The target was a DinB family protein from Bacillaceae: MNLLLLHHLETVRSITLKVLSSVTEQESLVTPDGFSNNIFWNLGHIVYIQEKLVFELAGKKNQLPASYERLFTAETKPSQWKETPPTLIQLKEELMT

The starting binder was a 76-residue miniprotein: QRRRRERRRLERRLLAAMLIRLARVARAAGVPIPPFDLAEIADPDDIDAIVRFQEANPDKSPGEDPEDARALRLLQ

Predicted structure:
Amino acid sequence: MNLLLLHHLETVRSITLKVLSSVTEQESLVTPDGFSNNIFWNLGHIVYIQEKLVFELAGKKNQLPASYERLFTAETKPSQWKETPPTLIQLKEELMT
Amino acid sequence: QRRRRERRRLERRLLAAMLIRLARVARAAGVPIPPFDLAEIADPDDIDAIVRFQEANPDKSPGEDPEDARALRLLQ
């Protein structure tokens, strides 16, 4: 049971890392017409949710920087950010730990 | 056991919803990203439901789907 969830989380991690390596910062910040967020926000959201699920499986507290909750929860959007978000490299590093 | 399976299904659905949203945003931005297979992540019926919601609601994030909101509450 836990092995299947770990497999799905590892699949998502692998896909996310490939996307993080394939886009530039500039590309990631384009907010298309009709959308309230961009590639960058969606990558941050994935990192945020992925790490919460990993910590849940391990029975540990979430150890993400507190800013991630302010920047990447479901009801946030780039236009409303009040602090400097992490870089793509920082997102990648967080996912790799 | 029934509750555990439901929780796992919702968690997989949330993961799939996030990837589907990422691909939709990238396509709309004109930014190619590596392809991936969602069938390894979530049930086909859940994938279909996610696609229908996101097609109707391009302005909403994955967690604004009521089904994904349930998964997010479980992470509390």

The site was a largely hydrophobic face of the target's helices, including Leu5, Val12, Val19, Ile39, Ile49 and Leu53, bordered by a loop carrying Pro32 and Phe35. The binder laid its first helix across it, supported by its loops and third helix. All structures and outcomes here are computed predictions, with no experimental test behind them.

## Design 1

Leu14Tyr/Pro62Asn was predicted to be harmless, scoring about level with the starting binder, which remained the current lead. Tyr14 kept leucine's contact with target Ile49 and hydrogen-bonded to target His45, while Asn62, like proline, only grazed the target. Lost contacts with target Leu53 and Trp41 may have offset the new bond.

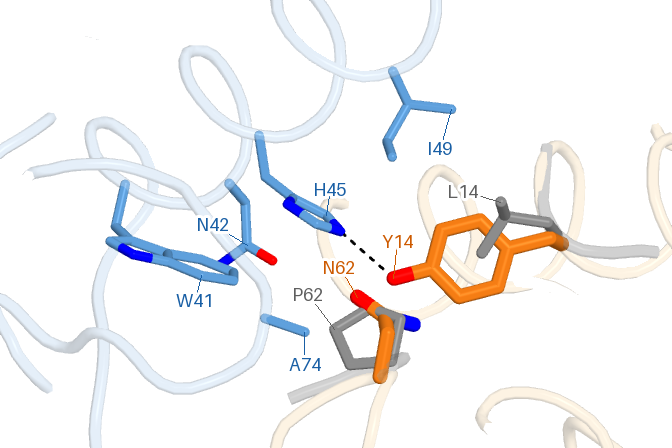
Leu14Tyr/Pro62Asn near target Trp41, His45 and Ile49, with old side chains gray, new ones orange and target residues blue. Only one of the repeated predictions is pictured each time, with dashes for its possible hydrogen bonds; only those that persist from model to model count as bonds in the text.

## Design 2

The calculation was indifferent to Pro58Val/Leu72Ile. Val58 rested against target Phe35, which proline had only brushed, and Ile72 met target Ile49 as leucine had. These modest hydrophobic swaps were not kept.

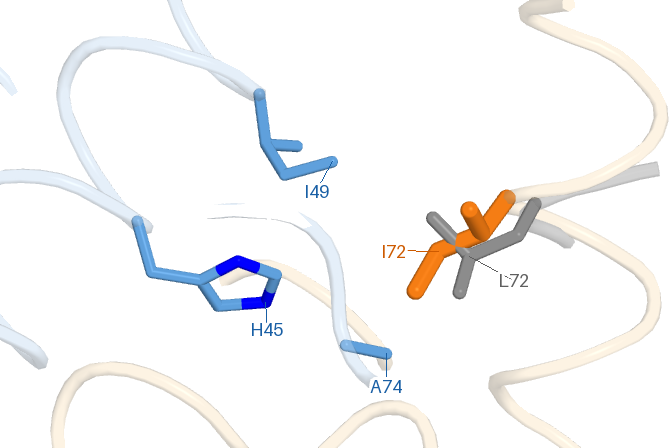
Leu72Ile beside target His45, Ile49 and Ala74.

## Design 3

Arg12Lys/Leu22Ile scored about the same as the current lead. Lys12 preserved the positive charge and the contact with target His8. Ile22 held target Asn42, Leu43 and Ile46 but gave up leucine's reach to Val19 and Ile39, suggesting some tolerance for a differently branched side chain.

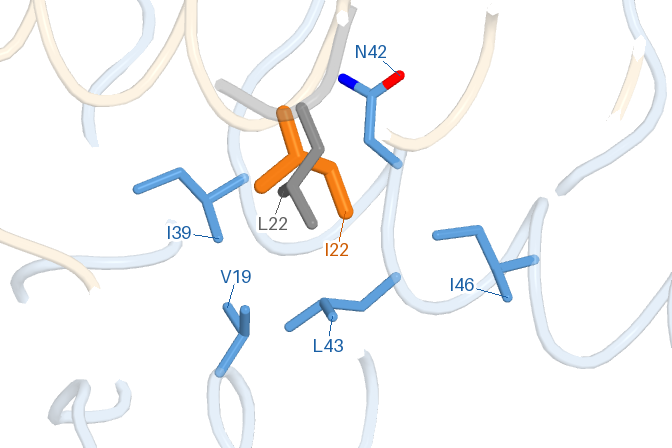
Leu22Ile among target Val19, Ile39, Asn42, Leu43 and Ile46.

## Design 4

The predicted effect of Leu14Phe/Pro58Thr was neutral. Phe14 took over leucine's contact with target Ile49. Thr58 leaned on target Phe35 and hydrogen-bonded to the backbone of Gly34. An exposed hydrogen bond often just replaces one to water, which may be why nothing was gained.

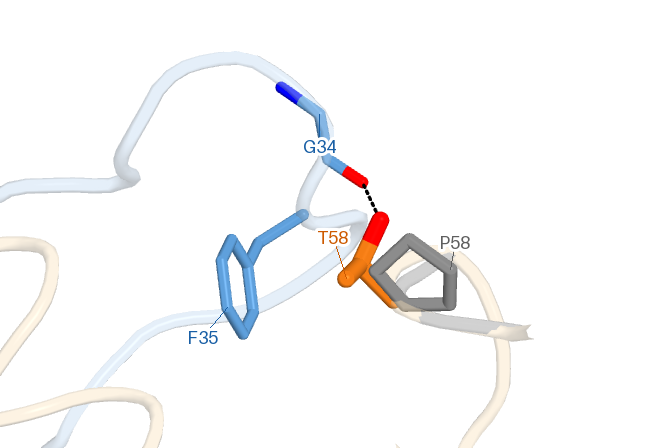
Pro58Thr beside target Gly34 and Phe35.

## Design 5

Ala28Phe/Pro58Asn was strongly disfavored by the calculation. Ala28 had sat against target Pro32 and Phe35; the ring reached Asn38 and Ile39 as well, and Asn58 met target Phe35. The whole binder settled differently, with its Arg12 leaving target His8. Crowding at position 28 is a plausible cause, though Asn58 could have contributed.

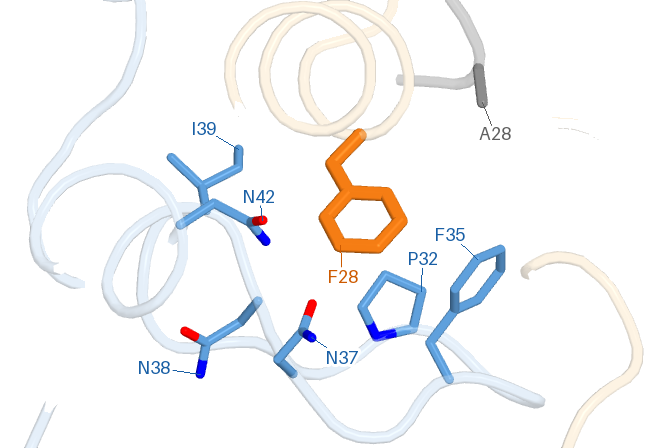
Ala28Phe near target Pro32, Phe35, Asn38 and Ile39, with the old binder overlaid on the new pose.

## Design 6

Val25Phe/Pro58Met made little predicted difference. Phe25 kept valine's contacts with target Pro32, Phe35 and Asn38 but traded Ile39 for Asn37 and Asn42, while Met58 lay against target Gly34 and Phe35. Binder Leu22 and Ala26 both lost target Ile39, so the added bulk seemed to redistribute the packing without improving it.

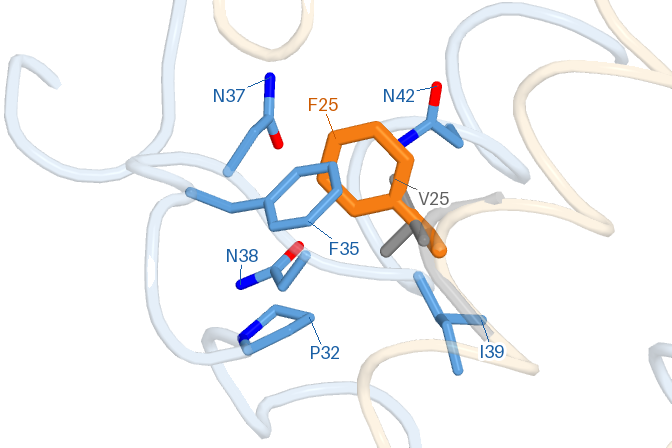
Val25Phe among target Pro32, Phe35, Asn37, Asn38, Ile39 and Asn42.

## Design 7

Glu11Ile/Leu38Pro was predicted to be helpful and became the current lead. Glu11 had lain against target Leu53 with its negative charge close to target Glu56. Isoleucine removed that repulsion and touched both Leu5 and Leu53, a natural match for those oily side chains. Binder position 38 made no lasting contact either way, but proline may have stiffened its loop, so the credit cannot be divided.

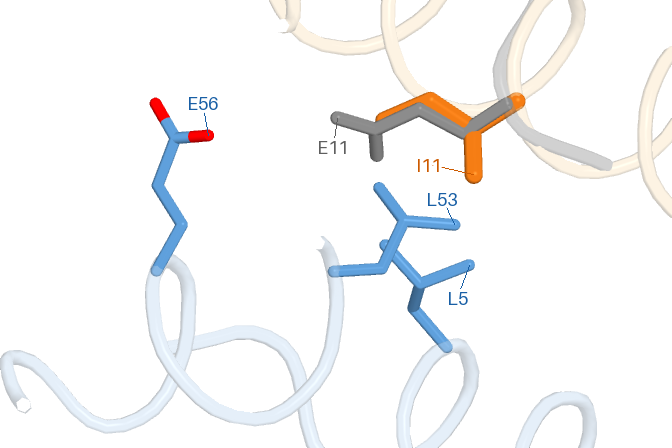
Glu11Ile beside target Leu5, Leu53 and Glu56.

## Design 8

Leu15Phe/Leu75Phe scored below the current lead. Phe15 added target His8, Ile49 and Gln50 to leucine's partners Leu9, Val12 and Leu53, while Phe75 stayed on target Ile49 and Leu53. Two rings sharing one patch may have been too bulky, and binder Ile41 lost target Val12.

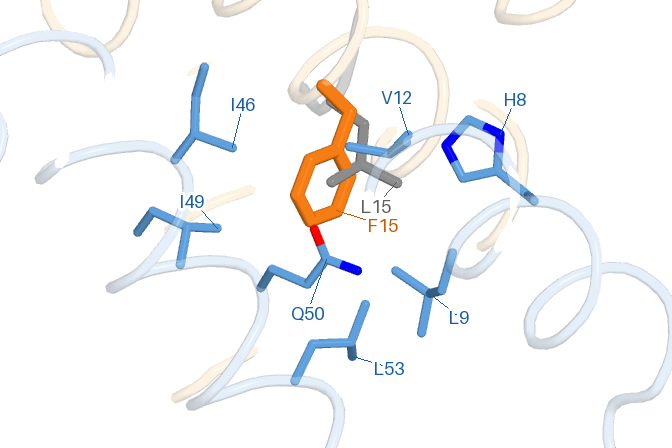
Leu15Phe among target His8, Leu9, Val12, Ile49, Gln50 and Leu53.

## Design 9

Arg21Gln/Val25Ala was neither favored nor disfavored, and was not adopted. Gln21 only skimmed target Phe35, where arginine had rested. Ala25 kept Phe35 but let go of target Pro32, Asn38 and Ile39, hinting that valine's broader contact was dispensable.

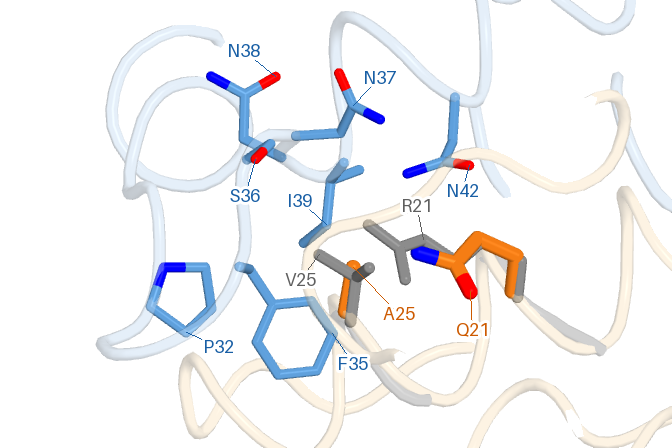
Arg21Gln/Val25Ala near target Pro32, Phe35, Asn38, Ile39 and Asn42.

## Design 10

Val25Ala/Ala39Ser was more likely to bind, by the model, and became the current lead, retaining Ile11 and Pro38. Ala25 touched target Phe35 and Asn38, again giving up Pro32 and Ile39, while binder position 39 stayed clear of the target. Binder Leu15 gained target His8, and binder Ile41 moved from target Val12 to Thr11. These contacts do not readily explain the gain, and since Val25Ala was also in the neutral design 9, it cannot take sole credit.

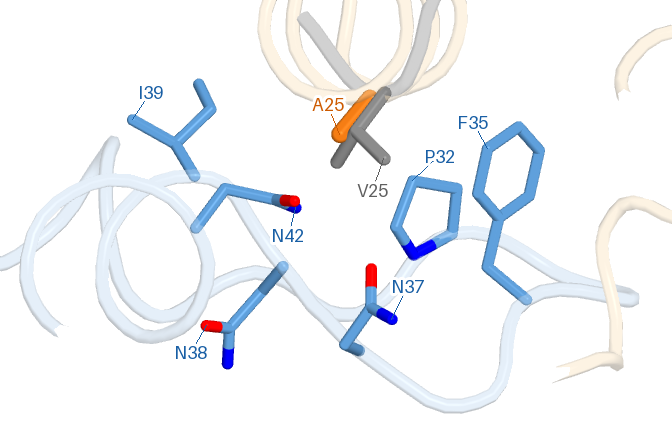
Val25Ala beside target Pro32, Phe35, Asn38 and Ile39.

## Design 11

Leu15Gln/Ile41Val was predicted to be harmless, without displacing the current lead. Gln15 lost target His8 and Leu9, kept Val12 and Leu53, and hydrogen-bonded to Gln50, perhaps compensating for its polarity in an oily spot. Val41 touched target Val12 where isoleucine had touched Thr11.

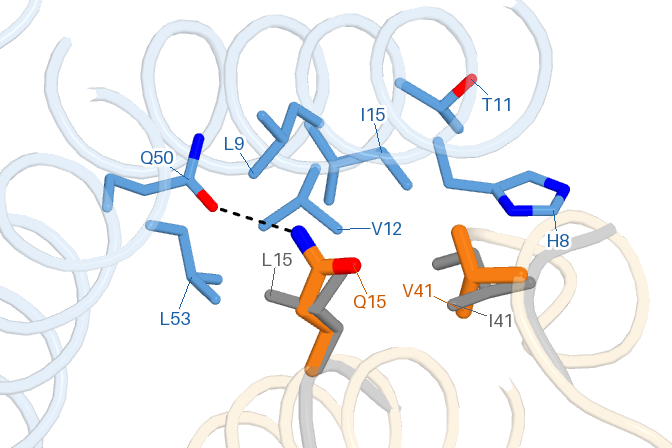
Leu15Gln/Ile41Val near target His8, Leu9, Thr11, Val12, Gln50 and Leu53.

## Design 12

The predicted effect of Ala26Pro/Ile33Gln was strongly negative. Pro26 met target Pro32 and Phe35 instead of Ile39, and Gln33 lost isoleucine's hold on target Val19. Proline lacks the backbone hydrogen that a helix needs, and glutamine is a poor partner for valine, so either mutation could have been responsible.

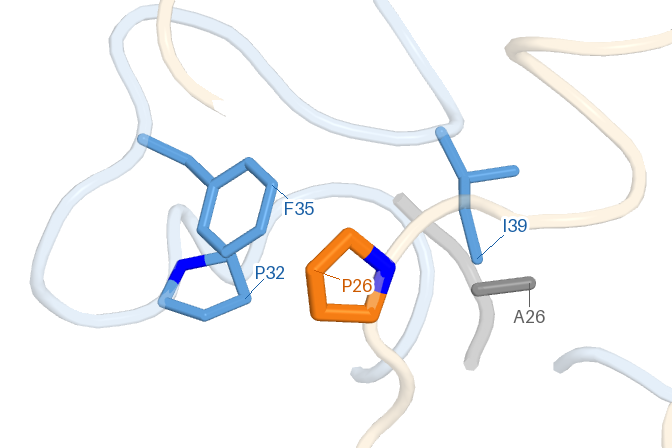
Ala26Pro near target Pro32, Phe35 and Ile39.

## Design 13

Arg12Val/Leu72Met was disfavored. Val12 still touched target His8, and Met72 settled on target Ala74, which leucine had only brushed. However, binder Glu40 lost its backbone hydrogen bond to target His8, and binder Ile41 left target Thr11. Valine's low helix propensity may have mattered, since helix-friendly lysine had been tolerated at position 12.

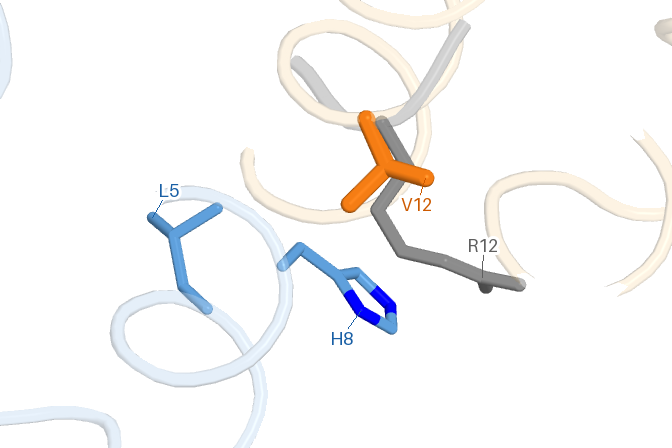
Arg12Val beside target Leu5 and His8.

## Design 14

Ala28Asp/Ile33Arg scored far below the current lead. Asp28 put a charge against target Pro32 and Phe35, Arg33 gave up target Val19, and binder Leu22 and Ala26 slipped off target Ile39. Both positions had now figured in another large loss, suggesting that their original nonpolar residues fitted well, although neither was changed alone.

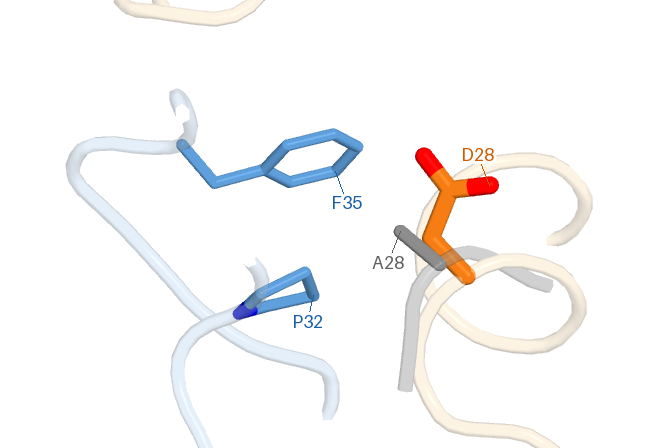
Ala28Asp against target Pro32 and Phe35.

## Design 15

Ile11Thr/Arg21Tyr was predicted to be harmful. Thr11 still reached target Leu5 and Leu53, and Tyr21 added target Phe35 to arginine's contact with Asn42. Threonine offers those leucines less hydrophobic surface, which would fit the result of design 7. Tyrosine may share the blame, as nearby binder Ala25 lost target Asn38.

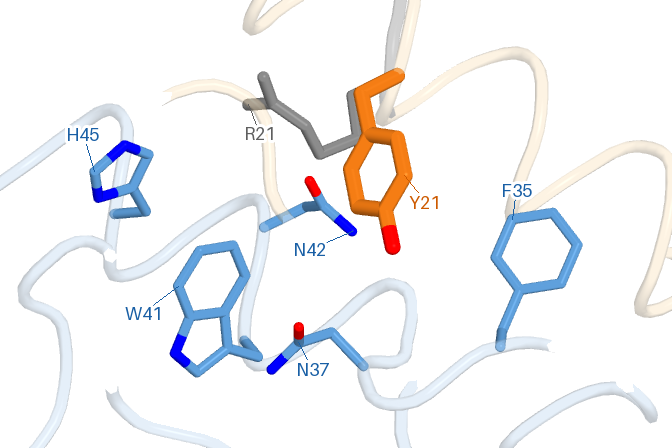
Arg21Tyr near target Phe35, Asn37 and Asn42.

## Design 16

Gly63Phe/Leu72Val was less likely to bind, by the model. Phe63 lay against target Ala74 and Glu75, where glycine had only skimmed Ala74, and Val72 lost leucine's faint contact with target Ile49. Binder Pro62 also left target His45, so the loop may have needed glycine's flexibility.

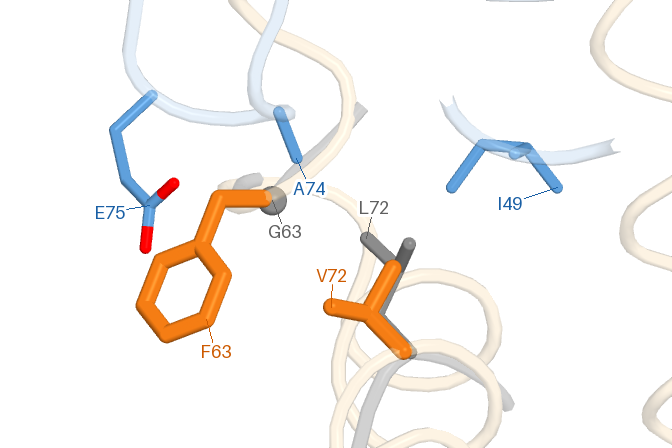
Gly63Phe/Leu72Val near target Ile49, Ala74 and Glu75.

## What the target wants

The best overall was design 10, which carried Glu11Ile/Val25Ala/Leu38Pro/Ala39Ser and scored far above the start, with a confidently predicted interface: QRRRRERRRLIRRLLAAMLIRLARAARAAGVPIPPFDPSEIADPDDIDAIVRFQEANPDKSPGEDPEDARALRLLQ

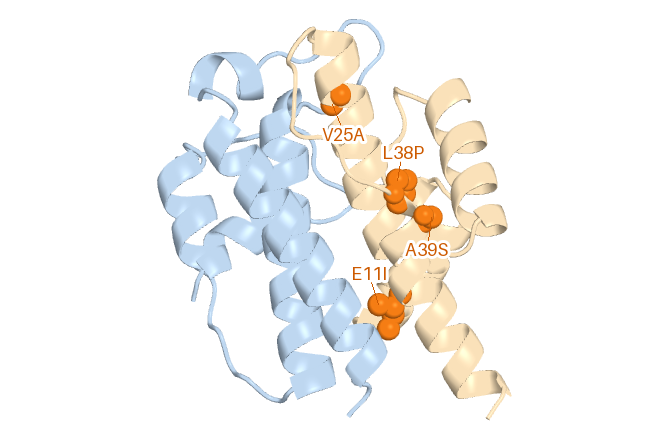
The final complex, with the target pale blue, the binder pale orange and the mutated side chains as orange spheres.

The predictions favor a mostly hydrophobic face on the binder's first helix. Ile11 and Leu15 covered the patch around target Leu5, Val12 and Leu53, Met18 lay on target Ile46 and Ile49, Leu19 on target Val12 and Ile15, and Leu22 on target Val19, Ile39 and Leu43. Binder Leu75 added cover over target Ile49 and Leu53. Position 11 appeared to prefer a nonpolar side chain, while position 15 tolerated glutamine.

Near target Pro32, Phe35 and Ile39, the predictions favor alanine at binder positions 26 and 28, with isoleucine at 33 against target Val19. Position 25 accepted several sizes, with alanine in the best design. Binder Asp59 hydrogen-bonded to the target loop at Gly34 and Ser36, and Pro38 and Ser39 accompanied the gains without lasting contacts of their own.

The calculations argue against a negative charge near target Glu56, proline within the first helix, bulk or charge at position 28, polar residues at 33, and paired rings at 15 and 75. Because every mutation came with a partner, these remain inferences, but touching more of the target was repeatedly not enough to improve a design.